ANTAR domain-containing protein: notes on an antibody Fv binder

The target is an ANTAR domain-containing protein from unclassified Mesorhizobium, possibly one domain of a longer protein.

Target, numbered from 1: MHHPHVESPDIAKNVDKLLAEHCTGLLSMKDAIAILRERTGTDRSDADLAGLITKKAAHLGIAIVSDMH

Starting binder, an antibody Fv with its heavy (HC) and light (LC) chains each numbered straight through from 1: VH: QVQLVQSGAEVKKPGESVKVSCKASGYTFTSKLMHWVRQAPGQGLEWMGWILPSSGLTQYNEKFKGRVTITADKSTSTAYMELSSLRSEDTAVYYCARLGRRSGYWGQGTTVTVSS VL: DIQMTQSPSSLSASVGDRVTITCKASQNVGNYLAWYQQKPGKAPKLLISSASTLQSGVPSRFSGSGSGTDFTLTISSLQPEDFATYFCQQNDYTPLTFGQGTKVEIK

A model of the two together, with the target as the first chain:
Amino acid sequence: MHHPHVESPDIAKNVDKLLAEHCTGLLSMKDAIAILRERTGTDRSDADLAGLITKKAAHLGIAIVSDMH
Amino acid sequence: QVQLVQSGAEVKKPGESVKVSCKASGYTFTSKLMHWVRQAPGQGLEWMGWILPSSGLTQYNEKFKGRVTITADKSTSTAYMELSSLRSEDTAVYYCARLGRRSGYWGQGTTVTVSS
Amino acid sequence: DIQMTQSPSSLSASVGDRVTITCKASQNVGNYLAWYQQKPGKAPKLLISSASTLQSGVPSRFSGSGSGTDFTLTISSLQPEDFATYFCQQNDYTPLTFGQGTKVEIK
């Protein structure tokens, strides 16, 4: 069972920026994760990043194309 | 061990198009952004856009939107930048680059000269 | 767009001198700042990432400092091979933007 992580302000800020840049659609989860890793250099798992992106996208009302297994 | 190898120099006339290639090796081409940057003679560097080869997703500098098209061929690990409606001020060295948080790998550059 | 302004545009210095180049961002970029070295006819080479992180294989005489809007590249003891143009680059927001460059000449 995974415990919730206190999200890093740097990663959280970059998710917000990424979602704002792509708020008109067409951003997939795989693409979002790839861009986020390049920008931040994060070592967090794909699952952790997907969870954070999903949470923030829902809060902002921004669609993400589901393309992960 | 990352290598980015670009196509050779081009001489063009105003109104023509140019397509520069960038063949990548030494990393997983499909999962990393590929950027394009140009440098006019004696000038600074100017970002043109990026592509994520896995999906073809792009972002362009608005300065070039409508004239620049960035593509990728996953089967050859090659990115392309095409600039249309060339003008003399498009004379520059064009670079492909890996520009991540901790990375900065550049191709050797492709000189494009636009003259009548 | 975030404008990056370098000072000075050029300088001449002797081998062994301490050289300081500054870079000012038009808005806060945190530590999302890189320094590049470019020699004539060559592609840029990354020296410093994240404002202060020295890249592997780069001599320790190079250092970077600053955050937010004001950044500094320092060469503690200039060497003959340090003749080049130096650029700062922000990667906090697109479009990615570069300083206009600082040409360092060795006397």

Both the structures and the binding changes described here were computed by models, not measured.

Step 1, CDR-L3 of the light chain: LC Asp92Trp in the binder was predicted to strengthen binding to the target. In the starting design, Asp92 formed salt bridges with the target's Lys13 and Lys17, and its backbone hydrogen-bonded to Lys17. Trp92 gave up the salt bridges but kept the backbone bond, and its side chain lay against the target's Asp10, Lys13, Asn14 and Lys17. Elsewhere, HC Gln59 gained a hydrogen bond to the target's Arg39. The gain probably reflects the size of the aromatic ring, which covers more of this surface than a small acid can. The substitution was carried forward, and the design bearing it became the reference.

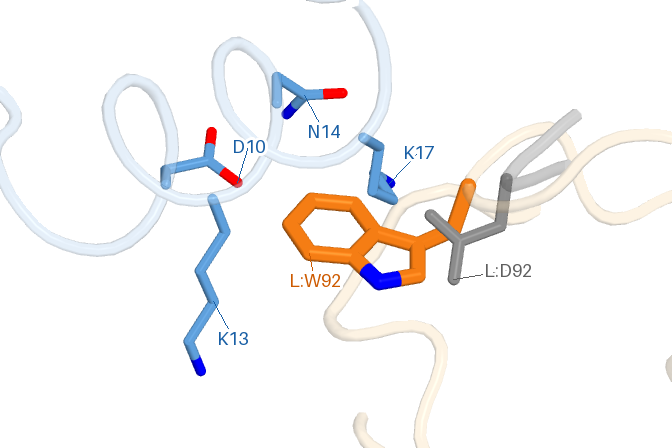
LC Asp92Trp, with the old side chain in gray, the new one in orange and the target's Asp10, Lys13, Asn14 and Lys17 in blue. In every panel, a dashed line is a polar contact in that particular model; a bond that most other predictions lack is treated as absent in the text.

Step 2 paired two substitutions in CDR-H2, HC Leu52Tyr and HC Thr58Ile. In this double variant, the binder's hold on the target was predicted to be weaker. Leu52 had rested on the target's Asp31 and Ala34; Tyr52 touched Asp31 and Ile35 instead. Thr58 had no steady contact, and Ile58 made only marginal ones with Glu21 and His22. The whole pose moved, and three hydrogen bonds disappeared: HC Gln59 to Arg39, HC Arg101 to Glu38 and LC Tyr32 to Asn14. The bulkier Tyr may have forced the shift, but the two substitutions were not separated, so neither can be blamed alone. The reference stayed as it was.

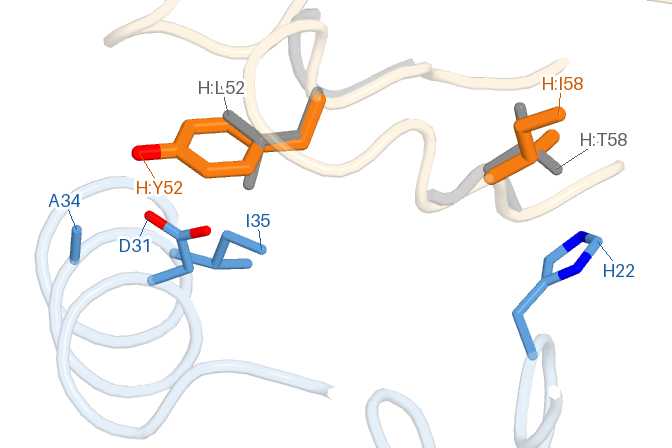
HC Leu52Tyr and HC Thr58Ile, with the old binder laid onto the new pose and the target's His22, Asp31, Ala34 and Ile35 drawn.

Step 3 concerned HC Ser55Asn, also in CDR-H2. Note on this substitution: predicted binding went down, and by a large margin. In the reference, Ser55 hydrogen-bonded to the target's Asp31. Asn is polar too and could in principle do the same, but the model could not place the variant reliably, so there are no new contacts to compare with the old. The extra size of Asn is one possible cause, though the structure cannot confirm it. Ser55 was kept.

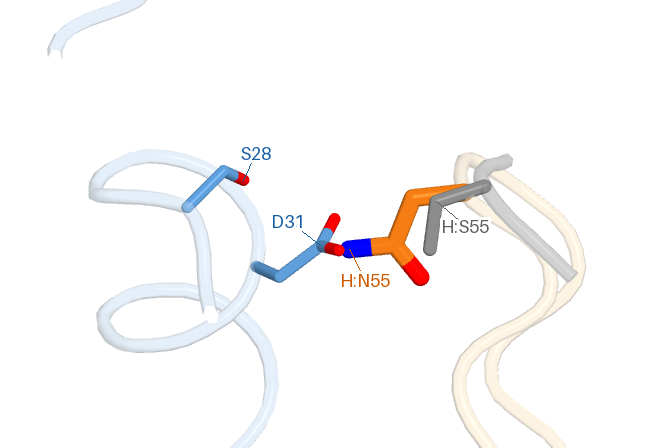
HC Ser55Asn, with the variant laid onto the earlier design's pose and the target's Ser28 and Asp31 drawn.

Step 4: grafting HC Leu33Ile (CDR-H1) together with HC Gln59Ile (CDR-H2) onto the reference was predicted to loosen its grip on the target. Leu33 had lain against the target's Glu38, with its backbone hydrogen-bonded to the same residue. Ile33 preserved both contacts and also reached Ile35. Gln59 fared differently: its hydrogen bond to Arg39 vanished, and Ile59 merely grazed His22. A greasy side chain cannot replace a polar one in a hydrogen bond, which may account for some of the loss, although the pair was never split. Neither substitution was carried forward.

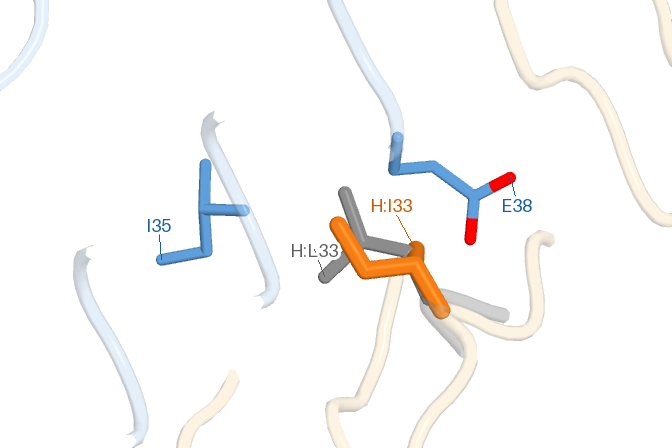
HC Leu33Ile, with the target's Ile35 and Glu38 drawn.

Step 5, CDR-H3: HC Gly100Asp in the binder was predicted to weaken binding to the target. Gly100 had only slight contact with the target's Glu38. Asp100 pressed against that residue, putting two negative charges near each other. At the same time, HC Arg98 lost its salt bridge with Glu38, and HC Gln59 lost its hydrogen bond to Arg39. Repulsion between the two acids is the likeliest explanation. The reference kept its Gly.

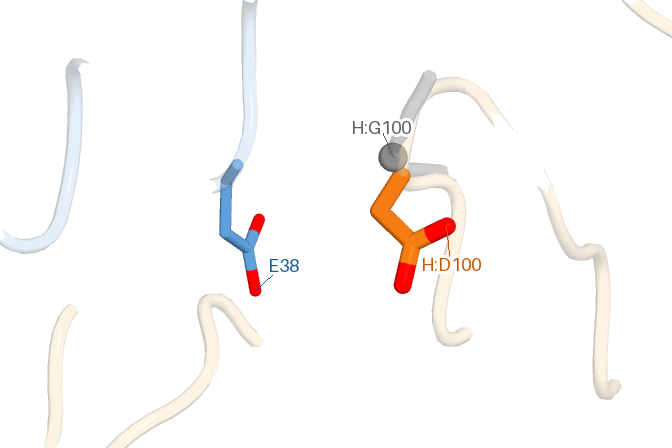
HC Gly100Asp, with the target's Glu38 drawn.

Step 6 joined HC Gly100Ser in CDR-H3 with LC Thr94Arg in CDR-L3. In this double variant, the binder's hold on the target was predicted to be stronger. Ser100 rested against the target's Glu38, where Gly100 had hardly reached. Thr94 had been at the fringe of Glu21 and Arg39; Arg94 lay along Arg39 despite their like charges. HC Gln59 exchanged its hydrogen bond to Arg39 for one to Glu21. Added contact from the larger side chains may have outweighed the unfavorable pairing of two Arg residues, but the credit cannot be divided between the substitutions. Both were carried forward into a new reference.

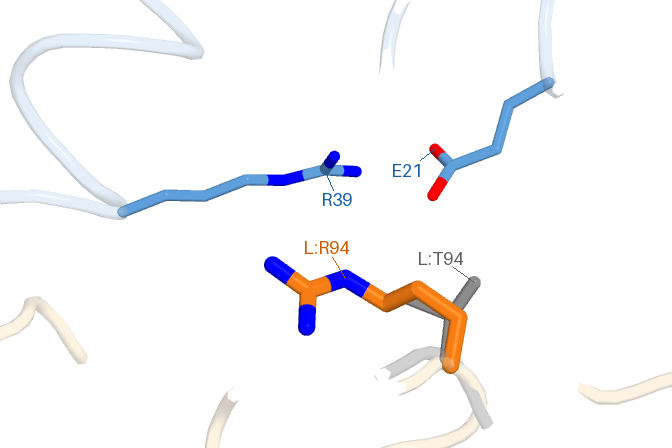
LC Thr94Arg, with the target's Glu21 and Arg39 drawn.

Step 7 tested HC Lys32Arg in CDR-H1. Note on this substitution: predicted binding went down. Lys32 lay against the target's Glu38. Arg32 did so too, and even formed a salt bridge with it. The costs appeared nearby: the backbone of HC Leu33 lost its hydrogen bond to Glu38, HC Leu57 came away from His22, and HC Gln59 lost its bond to Glu21. It seems that positive charge alone does not satisfy this position, and that the larger Arg may disturb its neighbors. Lys32 remained.

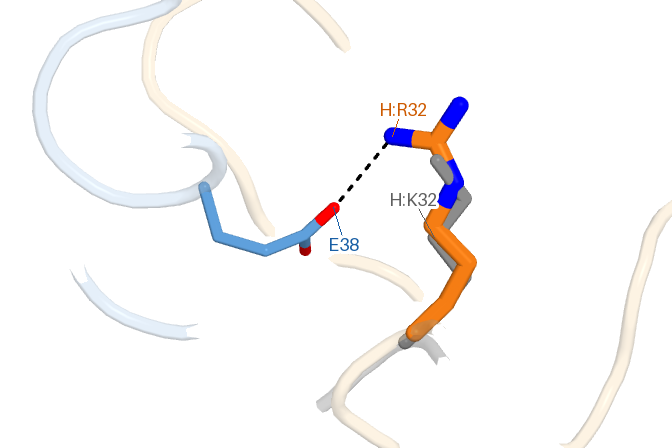
HC Lys32Arg, with the target's Glu38 drawn.

Step 8: grafting HC Arg101Gln, in CDR-H3, onto the reference was predicted to loosen its grip on the target severely. The side chain of Arg101 hydrogen-bonded to the backbone of the target's Thr40 and covered Thr40 and Gly41, while its own backbone bonded to that of Glu38. Gln101 kept the backbone pairing and some contact with Thr40, but lost the side-chain hydrogen bond and the contact with Gly41. LC Trp92 picked up contact with Asn14, evidently too little to compensate. The shorter, uncharged Gln probably cannot cover the same ground. Arg101 stayed.

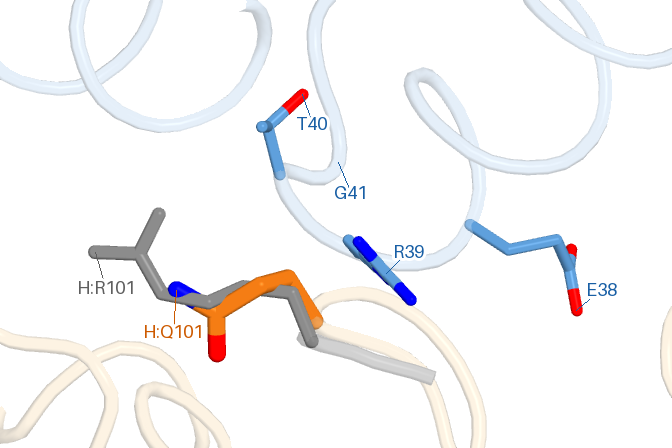
HC Arg101Gln, with the target's Glu38, Arg39, Thr40 and Gly41 drawn.

Step 9, CDR-H1: HC Ser31Thr in the binder was predicted to leave binding to the target about as it was. Ser31 sat at the edge of the interface, with only faint contact with the target's Ala34, and Thr31 was no closer. Two contacts elsewhere dropped out, HC Leu57 with His22 and LC Trp92 with Asp10, without a clear effect on the prediction. One added methyl group at a residue this peripheral would be expected to matter little. The substitution was not adopted.

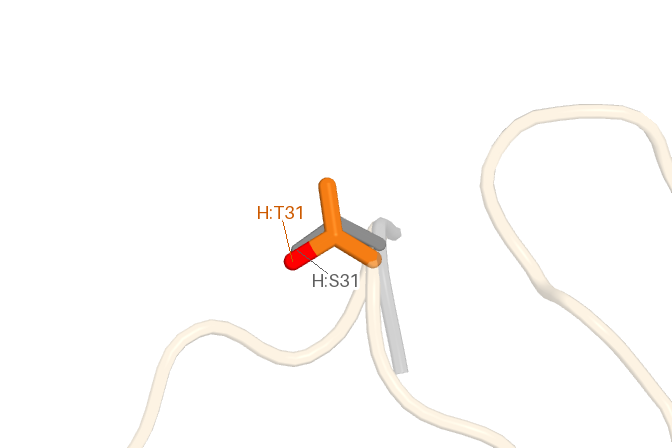
HC Ser31Thr, with no target residue close enough to be drawn.

Step 10 turned to CDR-L3 and LC Asn91Lys. In this variant, the binder's hold on the target was predicted to be stronger. Asn91 had brushed the target's Arg39, and Lys91 made no steady contact with the target at all. No other contact changed to account for the improvement, so the structure leaves it unexplained. The substitution was carried forward, and the reference now had Lys91, Trp92 and Arg94 in CDR-L3 and Ser100 in CDR-H3.

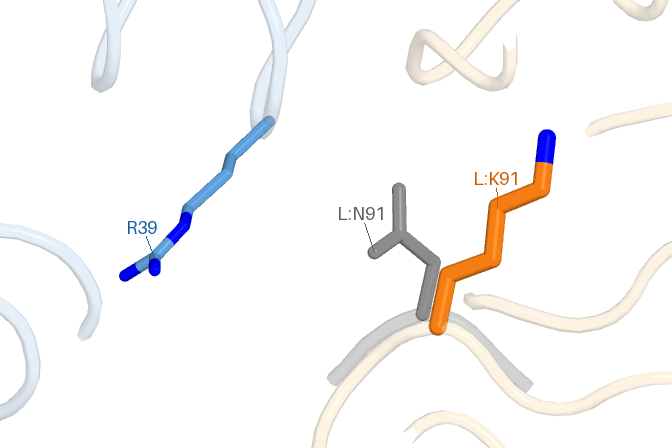
LC Asn91Lys, with the target's Arg39 drawn.

Step 11 returned to CDR-H1 with HC Lys32Asn. Note on this substitution: predicted binding went down sharply. Where Lys32 had lain against the target's Glu38, Asn32 had no steady contact. HC Leu33 lost its backbone hydrogen bond to Glu38, HC Leu57 its contact with His22, and HC Gln59 its hydrogen bond to Glu21. HC Leu33 did reach Ile35, and HC His35 formed a new hydrogen bond to Glu38, but these did not make up the difference. Asn is shorter than Lys and carries no charge, so it offers the acidic Glu38 much less. Lys32 was retained.

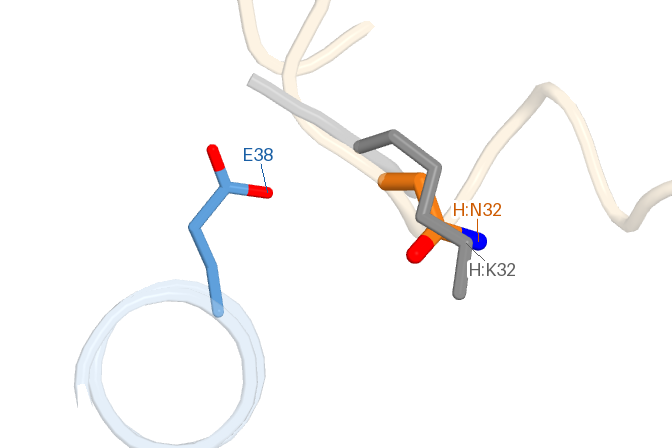
HC Lys32Asn, with the target's Glu38 drawn.

Step 12: grafting HC Ser100Thr, in CDR-H3, onto the reference was predicted to leave its grip on the target essentially unchanged. Ser100 touched the target's Glu38, and Thr100 made the same contact. The two side chains share a hydroxyl group and differ by one methyl, so a similar result is unsurprising. Ser100 stayed in the reference.

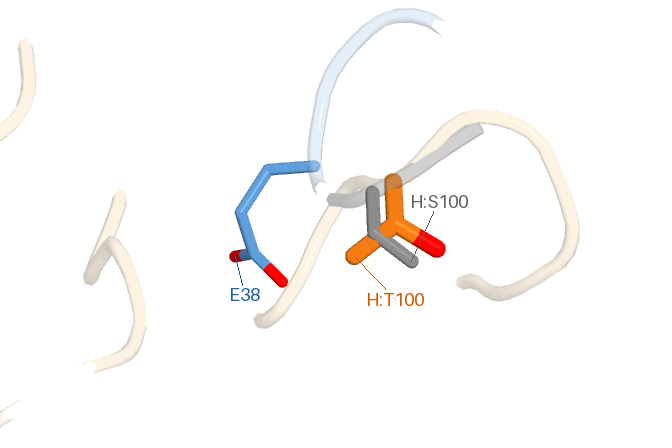
HC Ser100Thr, with the target's Glu38 drawn.

Step 13, CDR-H2: HC Ser55Asn in the binder, tried again on the newer reference, was predicted to weaken binding to the target. This time the model placed the side chain, and Asn55 hydrogen-bonded to the target's Asp31 just as Ser55 had. The listed contacts therefore do not explain the loss. The greater bulk of Asn remains a possible reason, and would fit both attempts. Ser55 was kept once more.

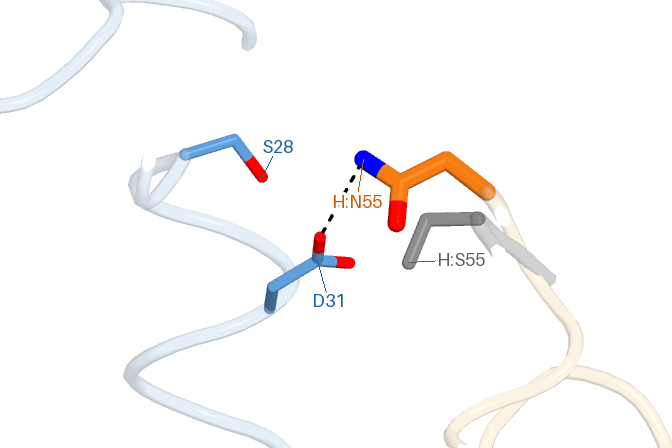
HC Ser55Asn on the newer reference, with the target's Ser28 and Asp31 drawn.

Step 14 combined HC Leu33Tyr in CDR-H1 with LC Tyr32His in CDR-L1. In this double variant, the binder's hold on the target was predicted to be much weaker. Leu33 had contacted the target's Glu38 through both side chain and backbone, and LC Tyr32 had hydrogen-bonded to Asn14. The model gave no trustworthy placement for either replacement, so the new contacts are unknown. A large aromatic ring may not fit where Leu33 sat, but the Tyr32His change could be equally responsible. Both were dropped.

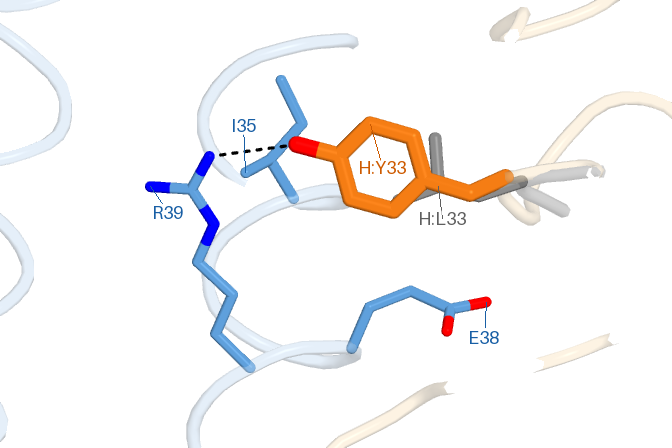
HC Leu33Tyr, with the target's Ile35, Glu38 and Arg39 drawn.

Step 15 examined HC Leu52Phe in CDR-H2. Note on this substitution: predicted binding went down by a wide margin. Phe52 touched the same target residues as Leu52, Asp31 and Ala34. The differences lay around it: HC Lys32 came off Glu38, HC Leu57 moved from His22 to Asp31, and HC Gln59 lost its hydrogen bond to Glu21, while HC Leu33 gained contact with Ile35. The bulkier aromatic ring probably pushed neighboring residues out of place. Leu52 stayed.

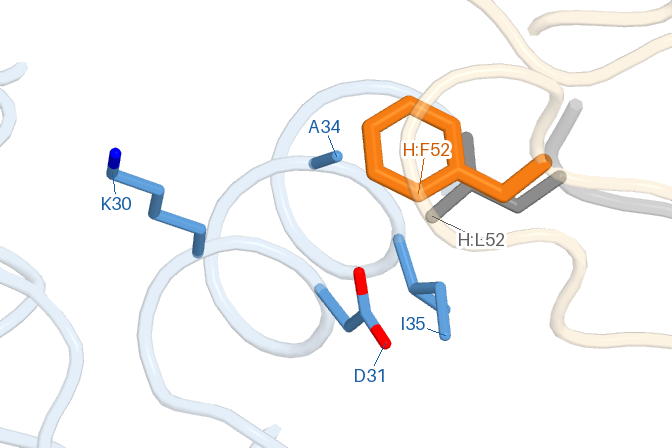
HC Leu52Phe, with the target's Lys30, Asp31, Ala34 and Ile35 drawn.

Step 16: grafting HC Lys32Tyr, in CDR-H1, onto the reference was predicted to loosen its grip on the target greatly. Tyr32 had no steady contact, so the one Lys32 made with the target's Glu38 was gone. HC Arg98 also lost its salt bridge with Glu38, and HC Gln59 its hydrogen bond to Glu21. New polar contacts appeared, from HC His35 to Glu38 and from HC Arg101 and LC Tyr32 to Asp10, yet the prediction still fell. Tyr lacks the positive charge that suits a site beside an acid. Lys32 was kept.

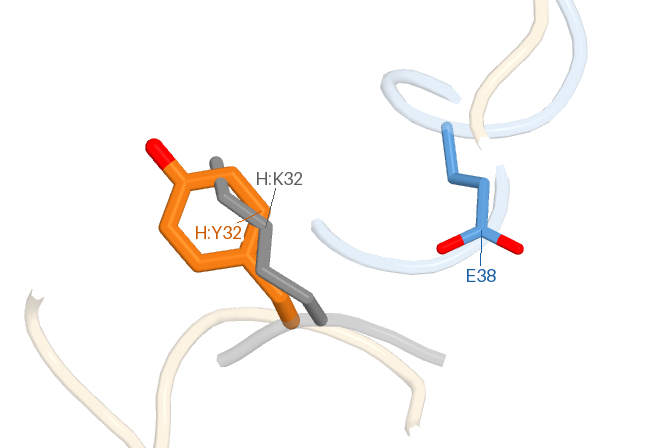
HC Lys32Tyr, with the target's Glu38 drawn.

Step 17, CDR-L3: LC Trp92Gln in the binder was predicted to weaken binding to the target. Trp92 had covered the target's Lys13 and Lys17 and hydrogen-bonded to Lys17 through its backbone. Gln92 only skimmed Asn14 and Lys17, and the backbone bond was lost. HC Arg101 gained a salt bridge with Asp10, and LC Tyr32 gained contacts with Asp10 and Thr40, without restoring the balance. The smaller, non-aromatic Gln probably leaves too much of the surface uncovered. Trp92 stayed.

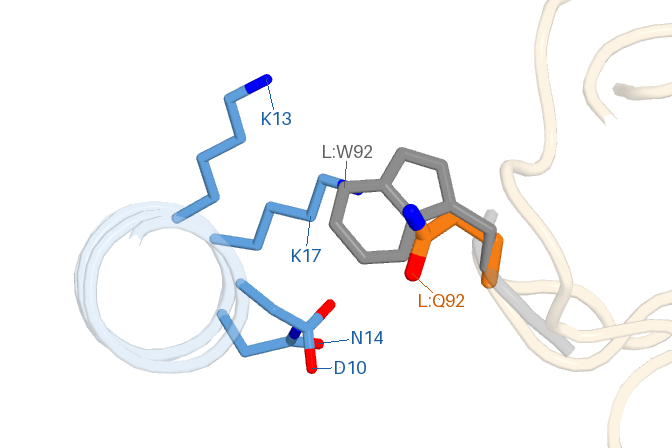
LC Trp92Gln, with the target's Asp10, Lys13, Asn14 and Lys17 drawn.

The best design overall was therefore the reference from step 10, with LC Asp92Trp, HC Gly100Ser, LC Thr94Arg and LC Asn91Lys. Its predicted binding was far stronger than that of the starting binder.

Final binder: VH: QVQLVQSGAEVKKPGESVKVSCKASGYTFTSKLMHWVRQAPGQGLEWMGWILPSSGLTQYNEKFKGRVTITADKSTSTAYMELSSLRSEDTAVYYCARLSRRSGYWGQGTTVTVSS VL: DIQMTQSPSSLSASVGDRVTITCKASQNVGNYLAWYQQKPGKAPKLLISSASTLQSGVPSRFSGSGSGTDFTLTISSLQPEDFATYFCQQKWYRPLTFGQGTKVEIK

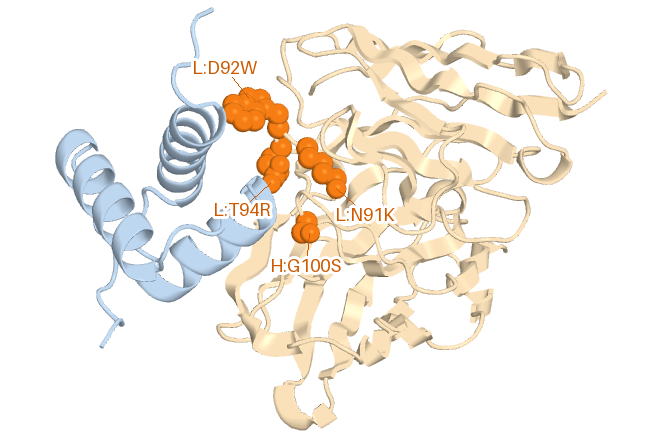
The whole final complex, with the target in pale blue, the binder in pale orange and the side chains that differ from the start as orange spheres.

What the predictions favor for this target is a heavy chain gathered around Glu38 and a light chain that covers Lys13 and Lys17. Near Glu38, HC position 32 favored Lys: Arg kept the charge but did worse, and Asn and Tyr did much worse. HC Arg98 formed a salt bridge with Glu38 but was never varied. HC position 100 favored a small, uncharged side chain. Ser and Thr were about equal and Asp was worse, though Ser's advantage over Gly was seen only together with LC Thr94Arg. HC Arg101 needs its length and charge to reach Thr40, and Gln was a poor substitute.

In CDR-H2, position 52 favored Leu over the larger Phe, and Tyr also lost, in company with Thr58Ile. Position 55 favored Ser over Asn in both attempts. HC Leu33 and HC Gln59 are best left alone, though their replacements were tried only in pairs. On the light chain, position 92 favored a broad aromatic side chain, with Trp ahead of both Asp and Gln. Lys91 helped for reasons the contacts do not show, and Arg94 is supported only as part of a pair.

The main things to avoid are negative charge facing Glu38, extra bulk at HC positions 52 and 55, and judging a substitution by its own contact alone. Several variants kept or improved that contact and were still predicted to bind less well.